A nanobody against a DUF3813 domain-containing protein, change by change

The target is a DUF3813 domain-containing protein from Bacillaceae; the sequence shown may be one domain of it.

Target sequence: MGNRLFQQARNAVEQAEMQVQSATTPEQLALAQEEILKAKNNLSSAFAQSTTAEKRQLAELQNNIENLEQTLPEEMS

Starting nanobody, numbered sequentially along the chain: EVQLVESGGGLVQAGESLRLSCAASGSLADFNSAGWYRQPPGKQREGVAAISSWGGTNYAESVKGRFAISKANAKNTVYLQMNSLRPEDTAVYYCKVRLGKNQYWGQGTQVTVSS

Co-folded model of the target and the binder:
């Protein structure tokens, strides 16, 4: 259970990363923002059921998604 | 500061292939993601392909099935294999990497595809 939620959170962060990096239109940017929200939700669920060993890795993913979110305005034309 | 150097651009005919390389200073394994962007003449820069630190990829619809992004961490290099090139692929191609909250860009390499 906990390992599955951890992997789902990691996969969701990956999908958000890819969507942000490929986004060029306003519609694609809106989808990227939705993927970021989905990743944050998956991280919250994973944190709620995580072991102590998983919490450090989840914190790194949380930092990653927050840093990714901060890039959206800077790289858009 | 991260420096990126693109290479492999040039003049080719429609239907031909090119492989772009992006050599990074520093360890490519430390980057969250890398990608390729292009700016066609007179148009805004657009995303082409991206690859994550885990190897997941994403592509613009206009290039799916024709372009492939990859990386070789041991060589600190990101690649873009471009097959079945069309005149509308003509652009300056830039690589970009994300490290934390920062993004770094190369200076670009010209790709010109003639009919």
């Amino acid at each position: 259970m906990g390992n599955r939620l951890f992997q789902q959170a990691r996969n969701a962060v990956e999908q958000a990363e890819m969507q942000v990096q490929s986004a060029t239109t306003p519609e694609q940017l809106a989808l990227a923002q939705e993927e970021i929200l989905k990743a944050k939700n998956n991280l919250s669920s994973a944190f709620a059921q995580s072991t102590t060993a998983e919490k450090r890795q989840l914190a790194e993913l949380q930092n990653n998604i927050e840093n990714l979110e901060q890039t959206l305005p800077e790289e858009m034309s | 500061e991260v420096q990126l150097v693109e290479s492999g651009g040039g003049l080719v005919q429609a239907g031909e292939s090119l492989r772009l390389s992006c050599a990074a200073s520093g360890s490519l394994a430390d980057f969250n993601s890398a990608g390729w962007y292009r700016q066609p003449p007179g148009k805004q820069r657009e995303g082409v392909a991206a690859i994550s630190s885990w190897g997941g990829t994403n592509y613009a619809e206009s290039v799916k099935g024709r372009f492939a992004i990859s990386k070789a961490n041991a060589k600190n290099t990101v690649y873009l294999q471009m097959n079945s090139l069309r005149p509308e692929d003509t652009a300056v191609y830039y690589c970009k990497v994300r490290l934390g909250k920062n993004q770094y860009w190369g200076q670009g390499t010209q790709v010109t595809v003639s009919s």

The structures here are computed, and the verdicts on binding reflect predicted interface quality; neither has any experimental backing.

The first variant carried three changes, N32Q, N58Y and Q103Y. In the starting design, N32 in CDR1 hydrogen-bonded to the target's N64. N58 in CDR2 packed against M18 and hydrogen-bonded to that residue's backbone and to S22, while Q103 in CDR3 lay against T71. What happened to predicted binding with this trio was that it stayed about where it was, so the starting design remained the current lead. Y103 reached V20 as well as T71, but Y58 kept only packing contacts, with M18 and S22, Q32 made only slight contact, and the binder's K96 lost its hydrogen bond to Q21. The added aromatic surface was probably offset by the lost polar contacts.

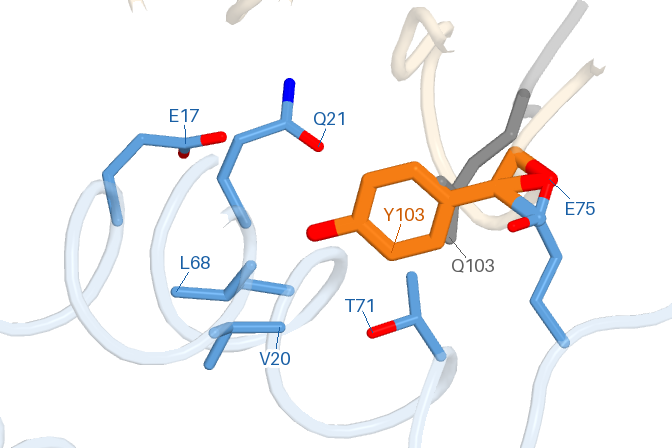
Close-up of Q103Y, with the old side chain in gray, the new one in orange and target residues including V20, T71 and Q21 in blue. Only one of the repeated predictions is pictured each time, with dashes for its possible hydrogen bonds; the text goes by what most predictions agree on, which may be fewer bonds.

The next variant made one change, K101G. K101 sits in CDR3, where its long side chain packed on the target's N67. As for K101G on this binder, it was predicted to bind the target far more loosely, and the current lead stood. The model gave no trustworthy placement for the variant, so its new contacts cannot be read. A likely reason is that glycine has no side chain with which to cover N67.

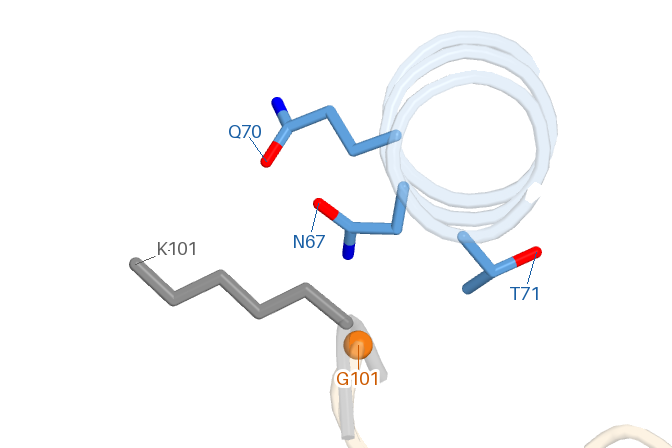
K101G laid onto the earlier design's pose, near N67, Q70 and T71 of the target.

R98Y came next, again in CDR3. R98 formed a salt bridge with the target's E17, hydrogen-bonded to N64 and packed on L68 and T71, so one side chain served both charged and uncharged neighbors. With R98Y tried, binding to the target dropped sharply, per the model, and R98 was retained. No reliable pose emerged. Tyrosine is large and can hydrogen-bond, but it carries no positive charge to pair with E17, which probably accounts for much of the loss.

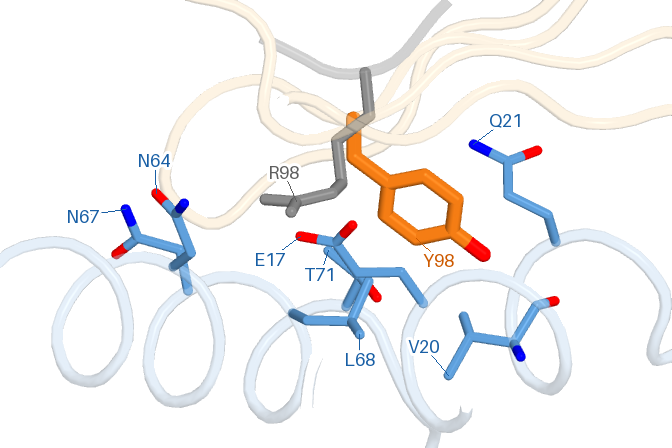
Close-up of R98Y, with E17, N64, L68 and T71 among the target residues drawn.

Another variant combined G56R, N58Y and R98K. G56 in CDR2 used its backbone to hydrogen-bond to the target's E14; N58 and R98 made the contacts already described. Were these three changes adopted, the target was predicted to be held far more weakly, so none was carried forward. The modelled pose was too uncertain to interpret. Lysine keeps the positive charge of R98 but not the broad, flat end of arginine, which may have mattered here; the variant cannot separate that from the effects of the other two changes.

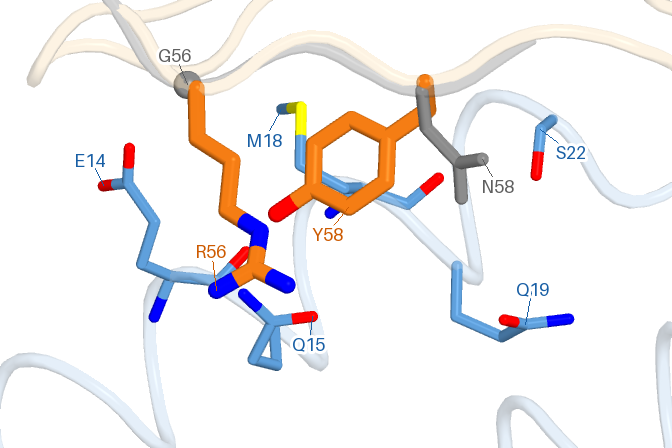
N58Y and G56R laid onto the earlier design's pose, near E14, M18 and S22 of the target.

S52N was a single change in CDR2. S52 hydrogen-bonded to the target's E14 and packed on both E14 and M18. What happened to predicted binding with S52N was that it went down, though less severely than in the three variants before it, and S52 stayed. Asparagine is also polar and only modestly larger, and the pose was not dependable enough to show what went wrong. The contacts therefore leave this result unexplained.

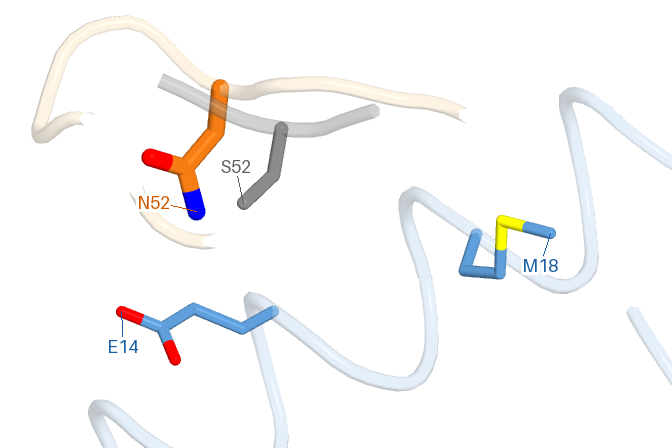
Close-up of S52N beside E14 and M18 of the target.

R98L returned to the CDR3 arginine and its salt bridge with E17, its hydrogen bond to N64 and its packing on L68 and T71. As for R98L on this binder, it was predicted to bind the target far more loosely, and the current lead was unchanged. The model again offered no placement worth reading. Leucine could in principle suit L68, but it can neither pair with E17 nor hydrogen-bond through its side chain. As with tyrosine, the missing charge is the likeliest reason.

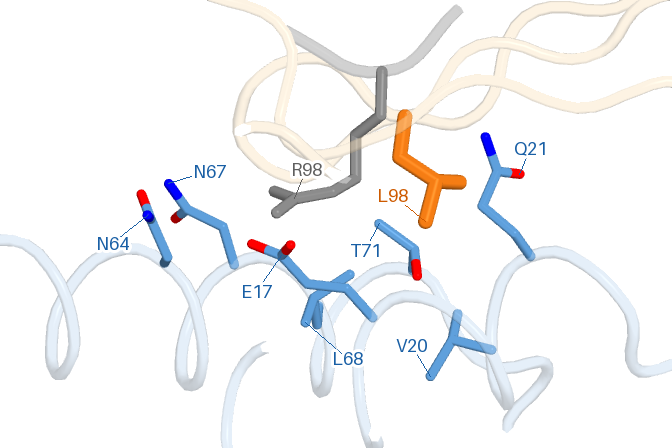
Close-up of R98L, with E17, N64, L68 and T71 among the target residues drawn.

W54R replaced a CDR2 tryptophan that packed on the target's R10 and E14. With W54R tried, binding to the target rose, per the model, and the variant became the current lead. R54 formed a salt bridge with E14 and still packed on R10, although that put two positive charges near each other. Elsewhere, the binder's Y37 lost its hydrogen bond to the side chain of Q21. The charge pairing with E14 probably outweighed both drawbacks.

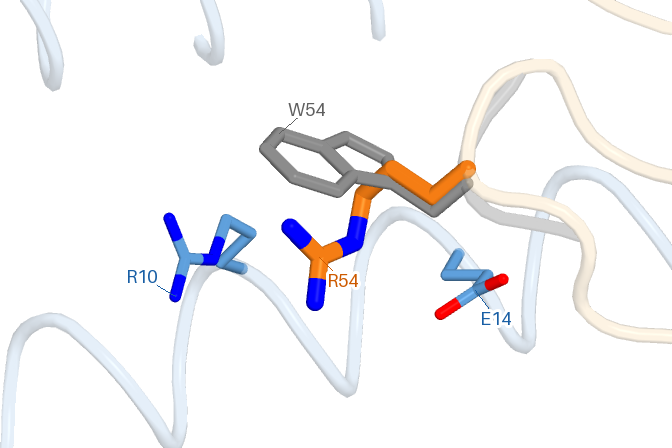
Close-up of W54R beside R10 and E14 of the target.

From this lead, a variant joined S52M, G56P and R98K. S52 still hydrogen-bonded to E14 and touched M18, G56 held E14 through its backbone, and R98 bridged to E17. Were the three changes adopted, the target was predicted to be held far more weakly, so the lead with R54 stood. No pose could be trusted. Methionine cannot replace serine's hydroxyl in bonding to E14, which may have contributed, but the three effects cannot be told apart.

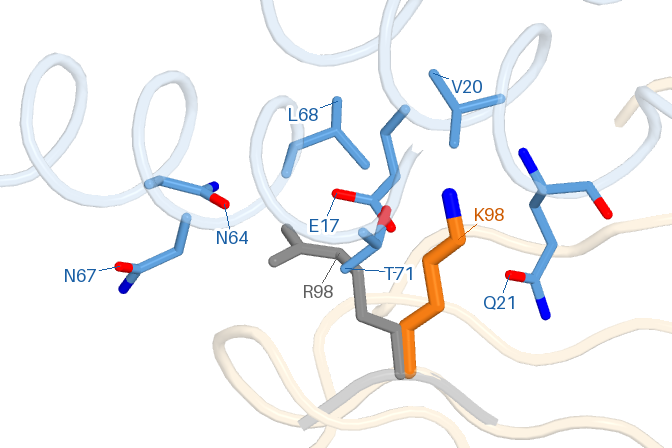
R98K laid onto the earlier design's pose, with E17, N64, L68 and T71 among the target residues drawn.

S33T was a small change in CDR1. S33 hydrogen-bonded to the target's E17 and Q21 and also packed on E17. What happened to predicted binding with S33T alone was that it went down, and serine was kept. T33 held its hydrogen bond to Q21 and packed on E17 and M18, but the hydrogen bond to E17 was gone. Losing that polar contact is a plausible reason, since the extra methyl group brought only a little more packing.

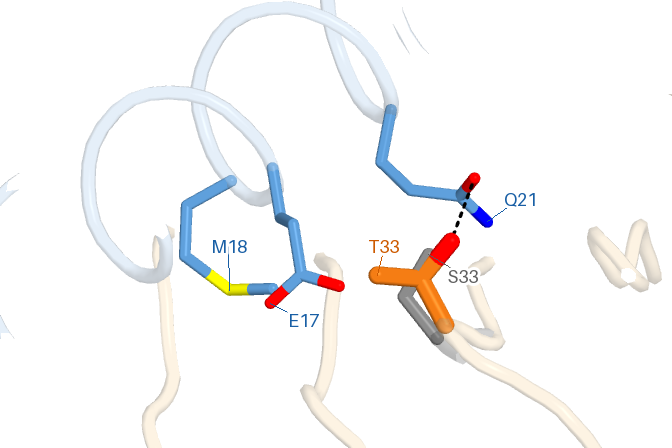
Close-up of S33T beside E17, M18 and Q21 of the target.

The next variant held N32A, A34S and R54Y. N32 now made only light contact with E17 and N64, and A34, also in CDR1, was just within reach of Q21. R54 carried the salt bridge to E14. As for this trio on the binder, it was predicted to bind the target far more loosely, and all three original residues stayed. The pose was unreliable. Tyrosine cannot form the salt bridge to E14, a likely part of the loss, though the share due to each change is unknown.

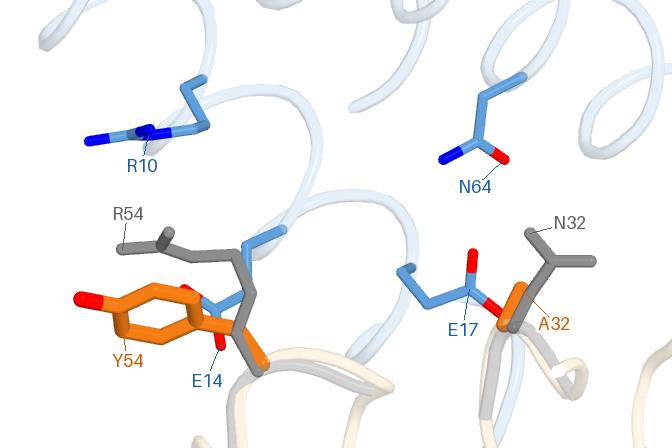
R54Y and N32A laid onto the earlier design's pose, near R10, E14, E17 and N64 of the target.

A34Y and R98E were then tested together. A34 was a small residue close to Q21, and R98 was the partner of E17. With the pair tried, binding to the target fell steeply, per the model, and the lead was kept. No readable pose resulted. Glutamate at position 98 would set a negative charge against the target's E17, so repulsion is a likely contributor, but the bulky tyrosine at 34 may also have done harm.

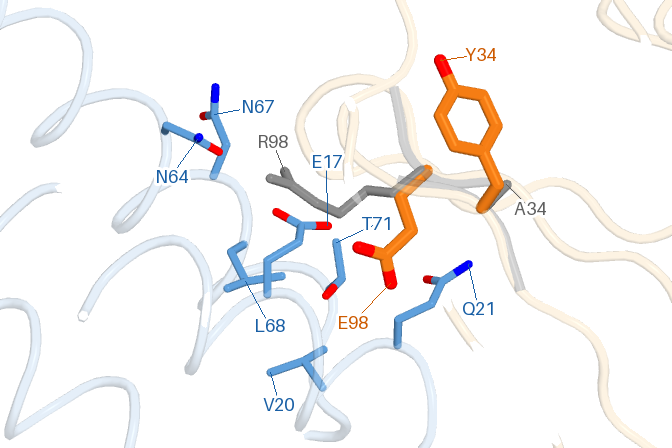
R98E and A34Y laid onto the earlier design's pose, with E17, Q21, N64 and L68 among the target residues drawn.

Q103L changed a CDR3 residue that packed on the target's T71. Were Q103L adopted, the target was predicted to be held more tightly, and the change was carried forward. L103 still packed on T71, while the backbone of the binder's A34 gained a hydrogen bond to Q21. Leucine's greasy side chain may simply be better suited than glutamine's to a contact made by packing alone.

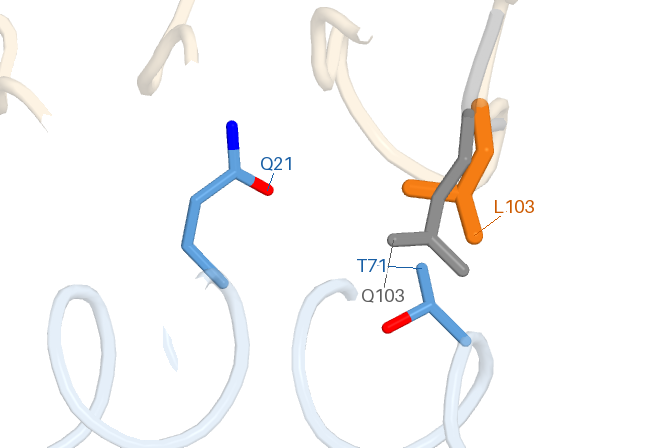
Close-up of Q103L, with Q21 and T71 of the target.

A further variant brought together F31M, S33T and G56S. F31 in CDR1 had no lasting contact with the target, S33 hydrogen-bonded to and packed on E17, and G56 bonded to E14 through its backbone. What happened to predicted binding with these changes was that it went up, and all three entered the current lead. T33 packed on E17 and Q21 and hydrogen-bonded to Q21, while the side chain of S56 took over the bond to E14. M31 still made no lasting contact. Elsewhere, K96 gained a salt bridge with E75, and L103 spread onto E74 and E75. S33T had lost ground alone in an earlier lead, so the gain may depend on its companions or on the changed background.

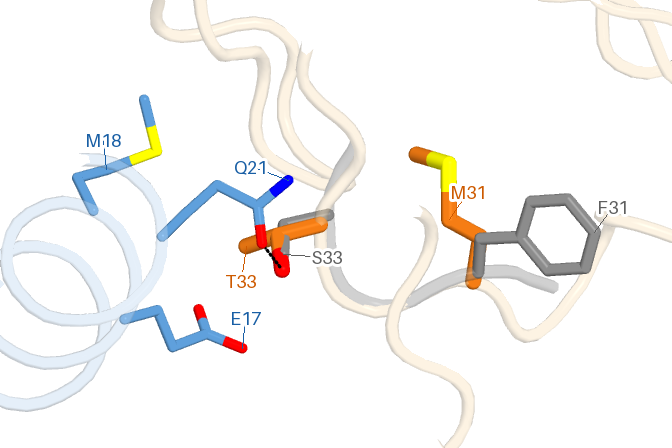
Close-up of S33T and F31M, with E17, M18 and Q21 of the target.

A34Q and G35T altered two neighboring CDR1 residues. A34 held Q21 through its backbone, and G35 came close to the same target residue. As for this pair on the binder, it was predicted to bind the target more loosely, so both small residues stayed. T35 and the binder's K96 each gained a hydrogen bond to Q21, but Q34 lost the backbone bond. Y37 also lost its packing on T24, and S52 its packing on E14. The larger side chains may have disturbed a close fit, at a cost the new polar contacts did not repay.

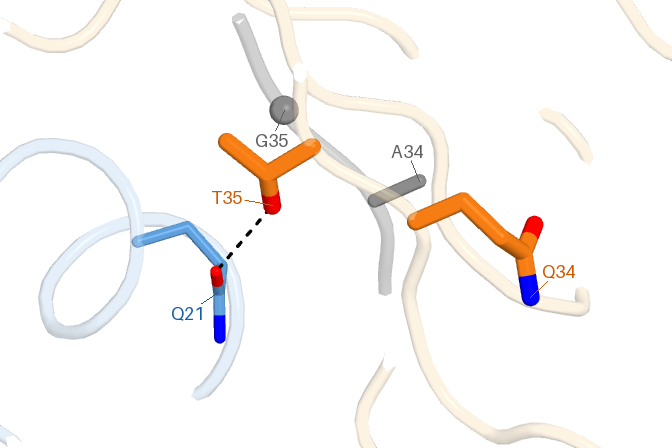
Close-up of G35T and A34Q beside Q21 of the target.

S52H was paired with N102R. S52 hydrogen-bonded to and packed on E14, whereas N102 in CDR3 had no lasting contact with the target. With both tried, binding to the target rose, per the model, and the pair joined the current lead. H52 packed on E14, E17 and M18 and hydrogen-bonded to E17; R102 only skirted T71. R54 regained packing on E14, though N32 and R98 both lost their hydrogen bonds to N64. Histidine's broader contact probably helped, but N102R was never tested apart from it.

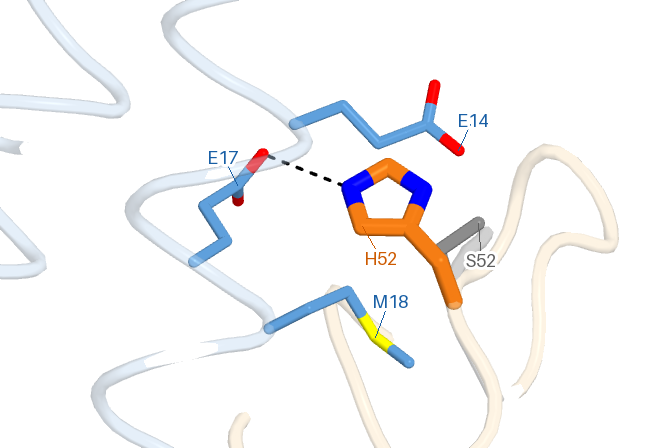
Close-up of S52H beside E14, E17 and M18 of the target.

N32I and A34P formed the next variant. N32 made slight contact with E17 and N64, and A34 kept its backbone hydrogen bond to Q21. Were both changes adopted, the target was predicted to be held far more weakly, and neither was kept. The pose could not be relied on. Proline restricts the backbone and may have upset the contact at Q21, although isoleucine, which gives up asparagine's polarity, could share the blame.

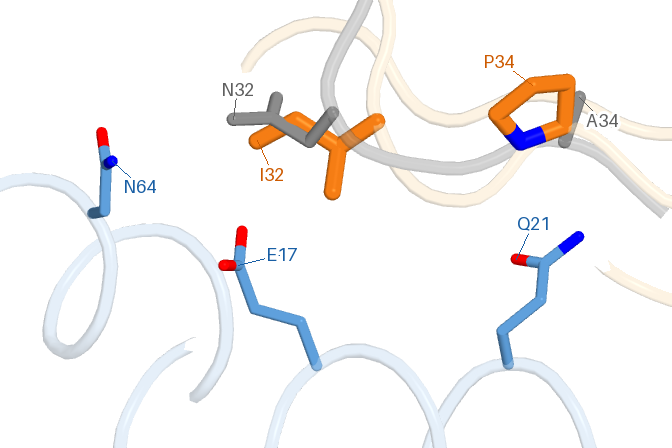
N32I and A34P laid onto the earlier design's pose, near E17, Q21 and N64 of the target.

G35A added a single methyl group to the CDR1 glycine close to Q21. What happened to predicted binding with G35A was that it went down, and glycine stayed. A35 packed on Q21, but the backbone of the binder's K96 lost its hydrogen bond to that same residue. Even a methyl group may be too much bulk at this spot.

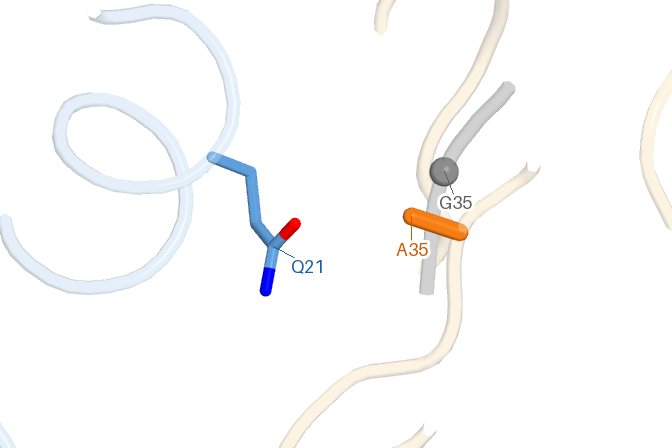
Close-up of G35A beside Q21 of the target.

T33Q tested a longer polar side chain in CDR1, where T33 packed on E17 and Q21 and hydrogen-bonded to Q21. As for T33Q on this binder, it was predicted to bind the target far more loosely, so threonine was kept. The model settled on no credible pose. Glutamine can also hydrogen-bond, so its greater length is the likelier problem.

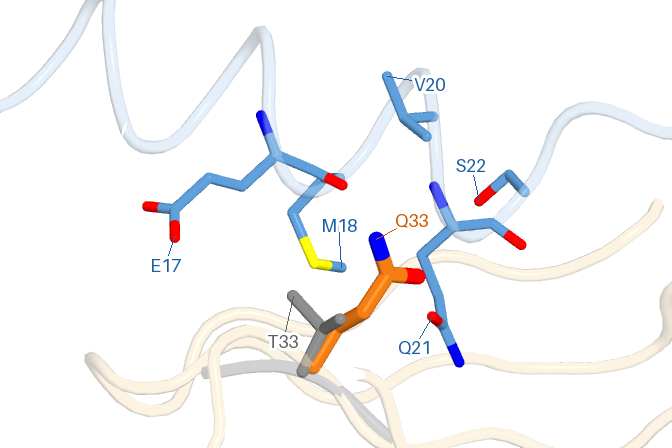
T33Q laid onto the earlier design's pose, with E17, M18 and Q21 among the target residues drawn.

G35L and T57V were made together. G35 lay close to Q21, and T57 in CDR2 brushed M18. With the two tried, binding to the target dropped sharply, per the model, and the lead kept both original residues. Its pose was too uncertain to read. Leucine is far bulkier than glycine, so crowding near Q21 is a reasonable suspicion, with the part played by T57V unresolved.

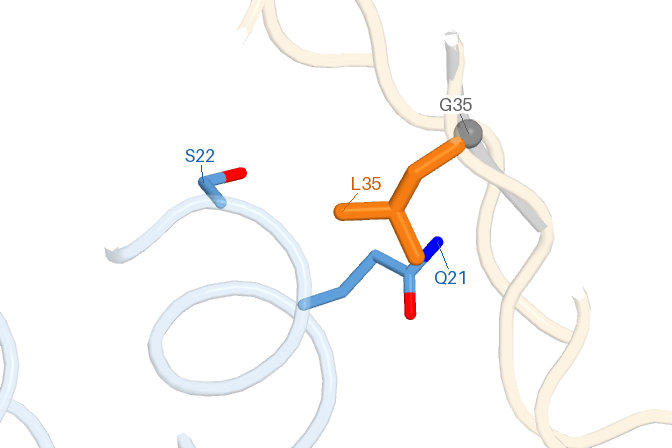
G35L laid onto the earlier design's pose, near Q21 and S22 of the target.

The best design overall was therefore the lead formed with S52H and N102R, which also carried F31M, S33T, W54R, G56S and Q103L. It was predicted to bind far better than the starting nanobody.

Best design: EVQLVESGGGLVQAGESLRLSCAASGSLADMNTAGWYRQPPGKQREGVAAIHSRGSTNYAESVKGRFAISKANAKNTVYLQMNSLRPEDTAVYYCKVRLGKRLYWGQGTQVTVSS

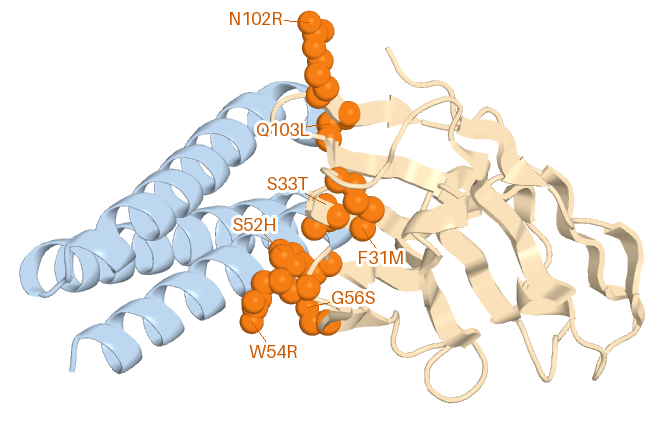
The whole complex, target in pale blue and binder in pale orange, with the side chains that differ from the starting design as orange spheres.

What the predictions favor against this target is a binder that answers its acidic helix residues with well-placed positive charge. Position 98 mattered most clearly: arginine paired with E17 and packed on L68 and T71, and tyrosine or leucine alone cost a great deal. Lysine and glutamate also appeared only in much weaker variants, but always beside other changes. At 54, arginine improved on tryptophan by pairing with E14. K96 came to pair with E75, though it was never itself varied.

Around these charges, the predictions favor close packing and modest polar groups. Leucine at 103 suited T71 and later reached E74 and E75. K101 covered N67, and glycine there was a large loss. Position 52 accepted histidine, alongside N102R, but not asparagine alone. Serine at 56 bonded to E14 within a successful group. Threonine at 33 worked in that same group after failing alone, whereas glutamine failed badly.

Near Q21, small residues look safest. Glycine at 35 outperformed alanine, and the variants with threonine or leucine there also lost ground. Every change at A34 came in a losing combination, so keeping alanine is prudent rather than proven. The things to avoid are removing the positive charge at 98, stripping the side chain from 101, and adding bulk at 35.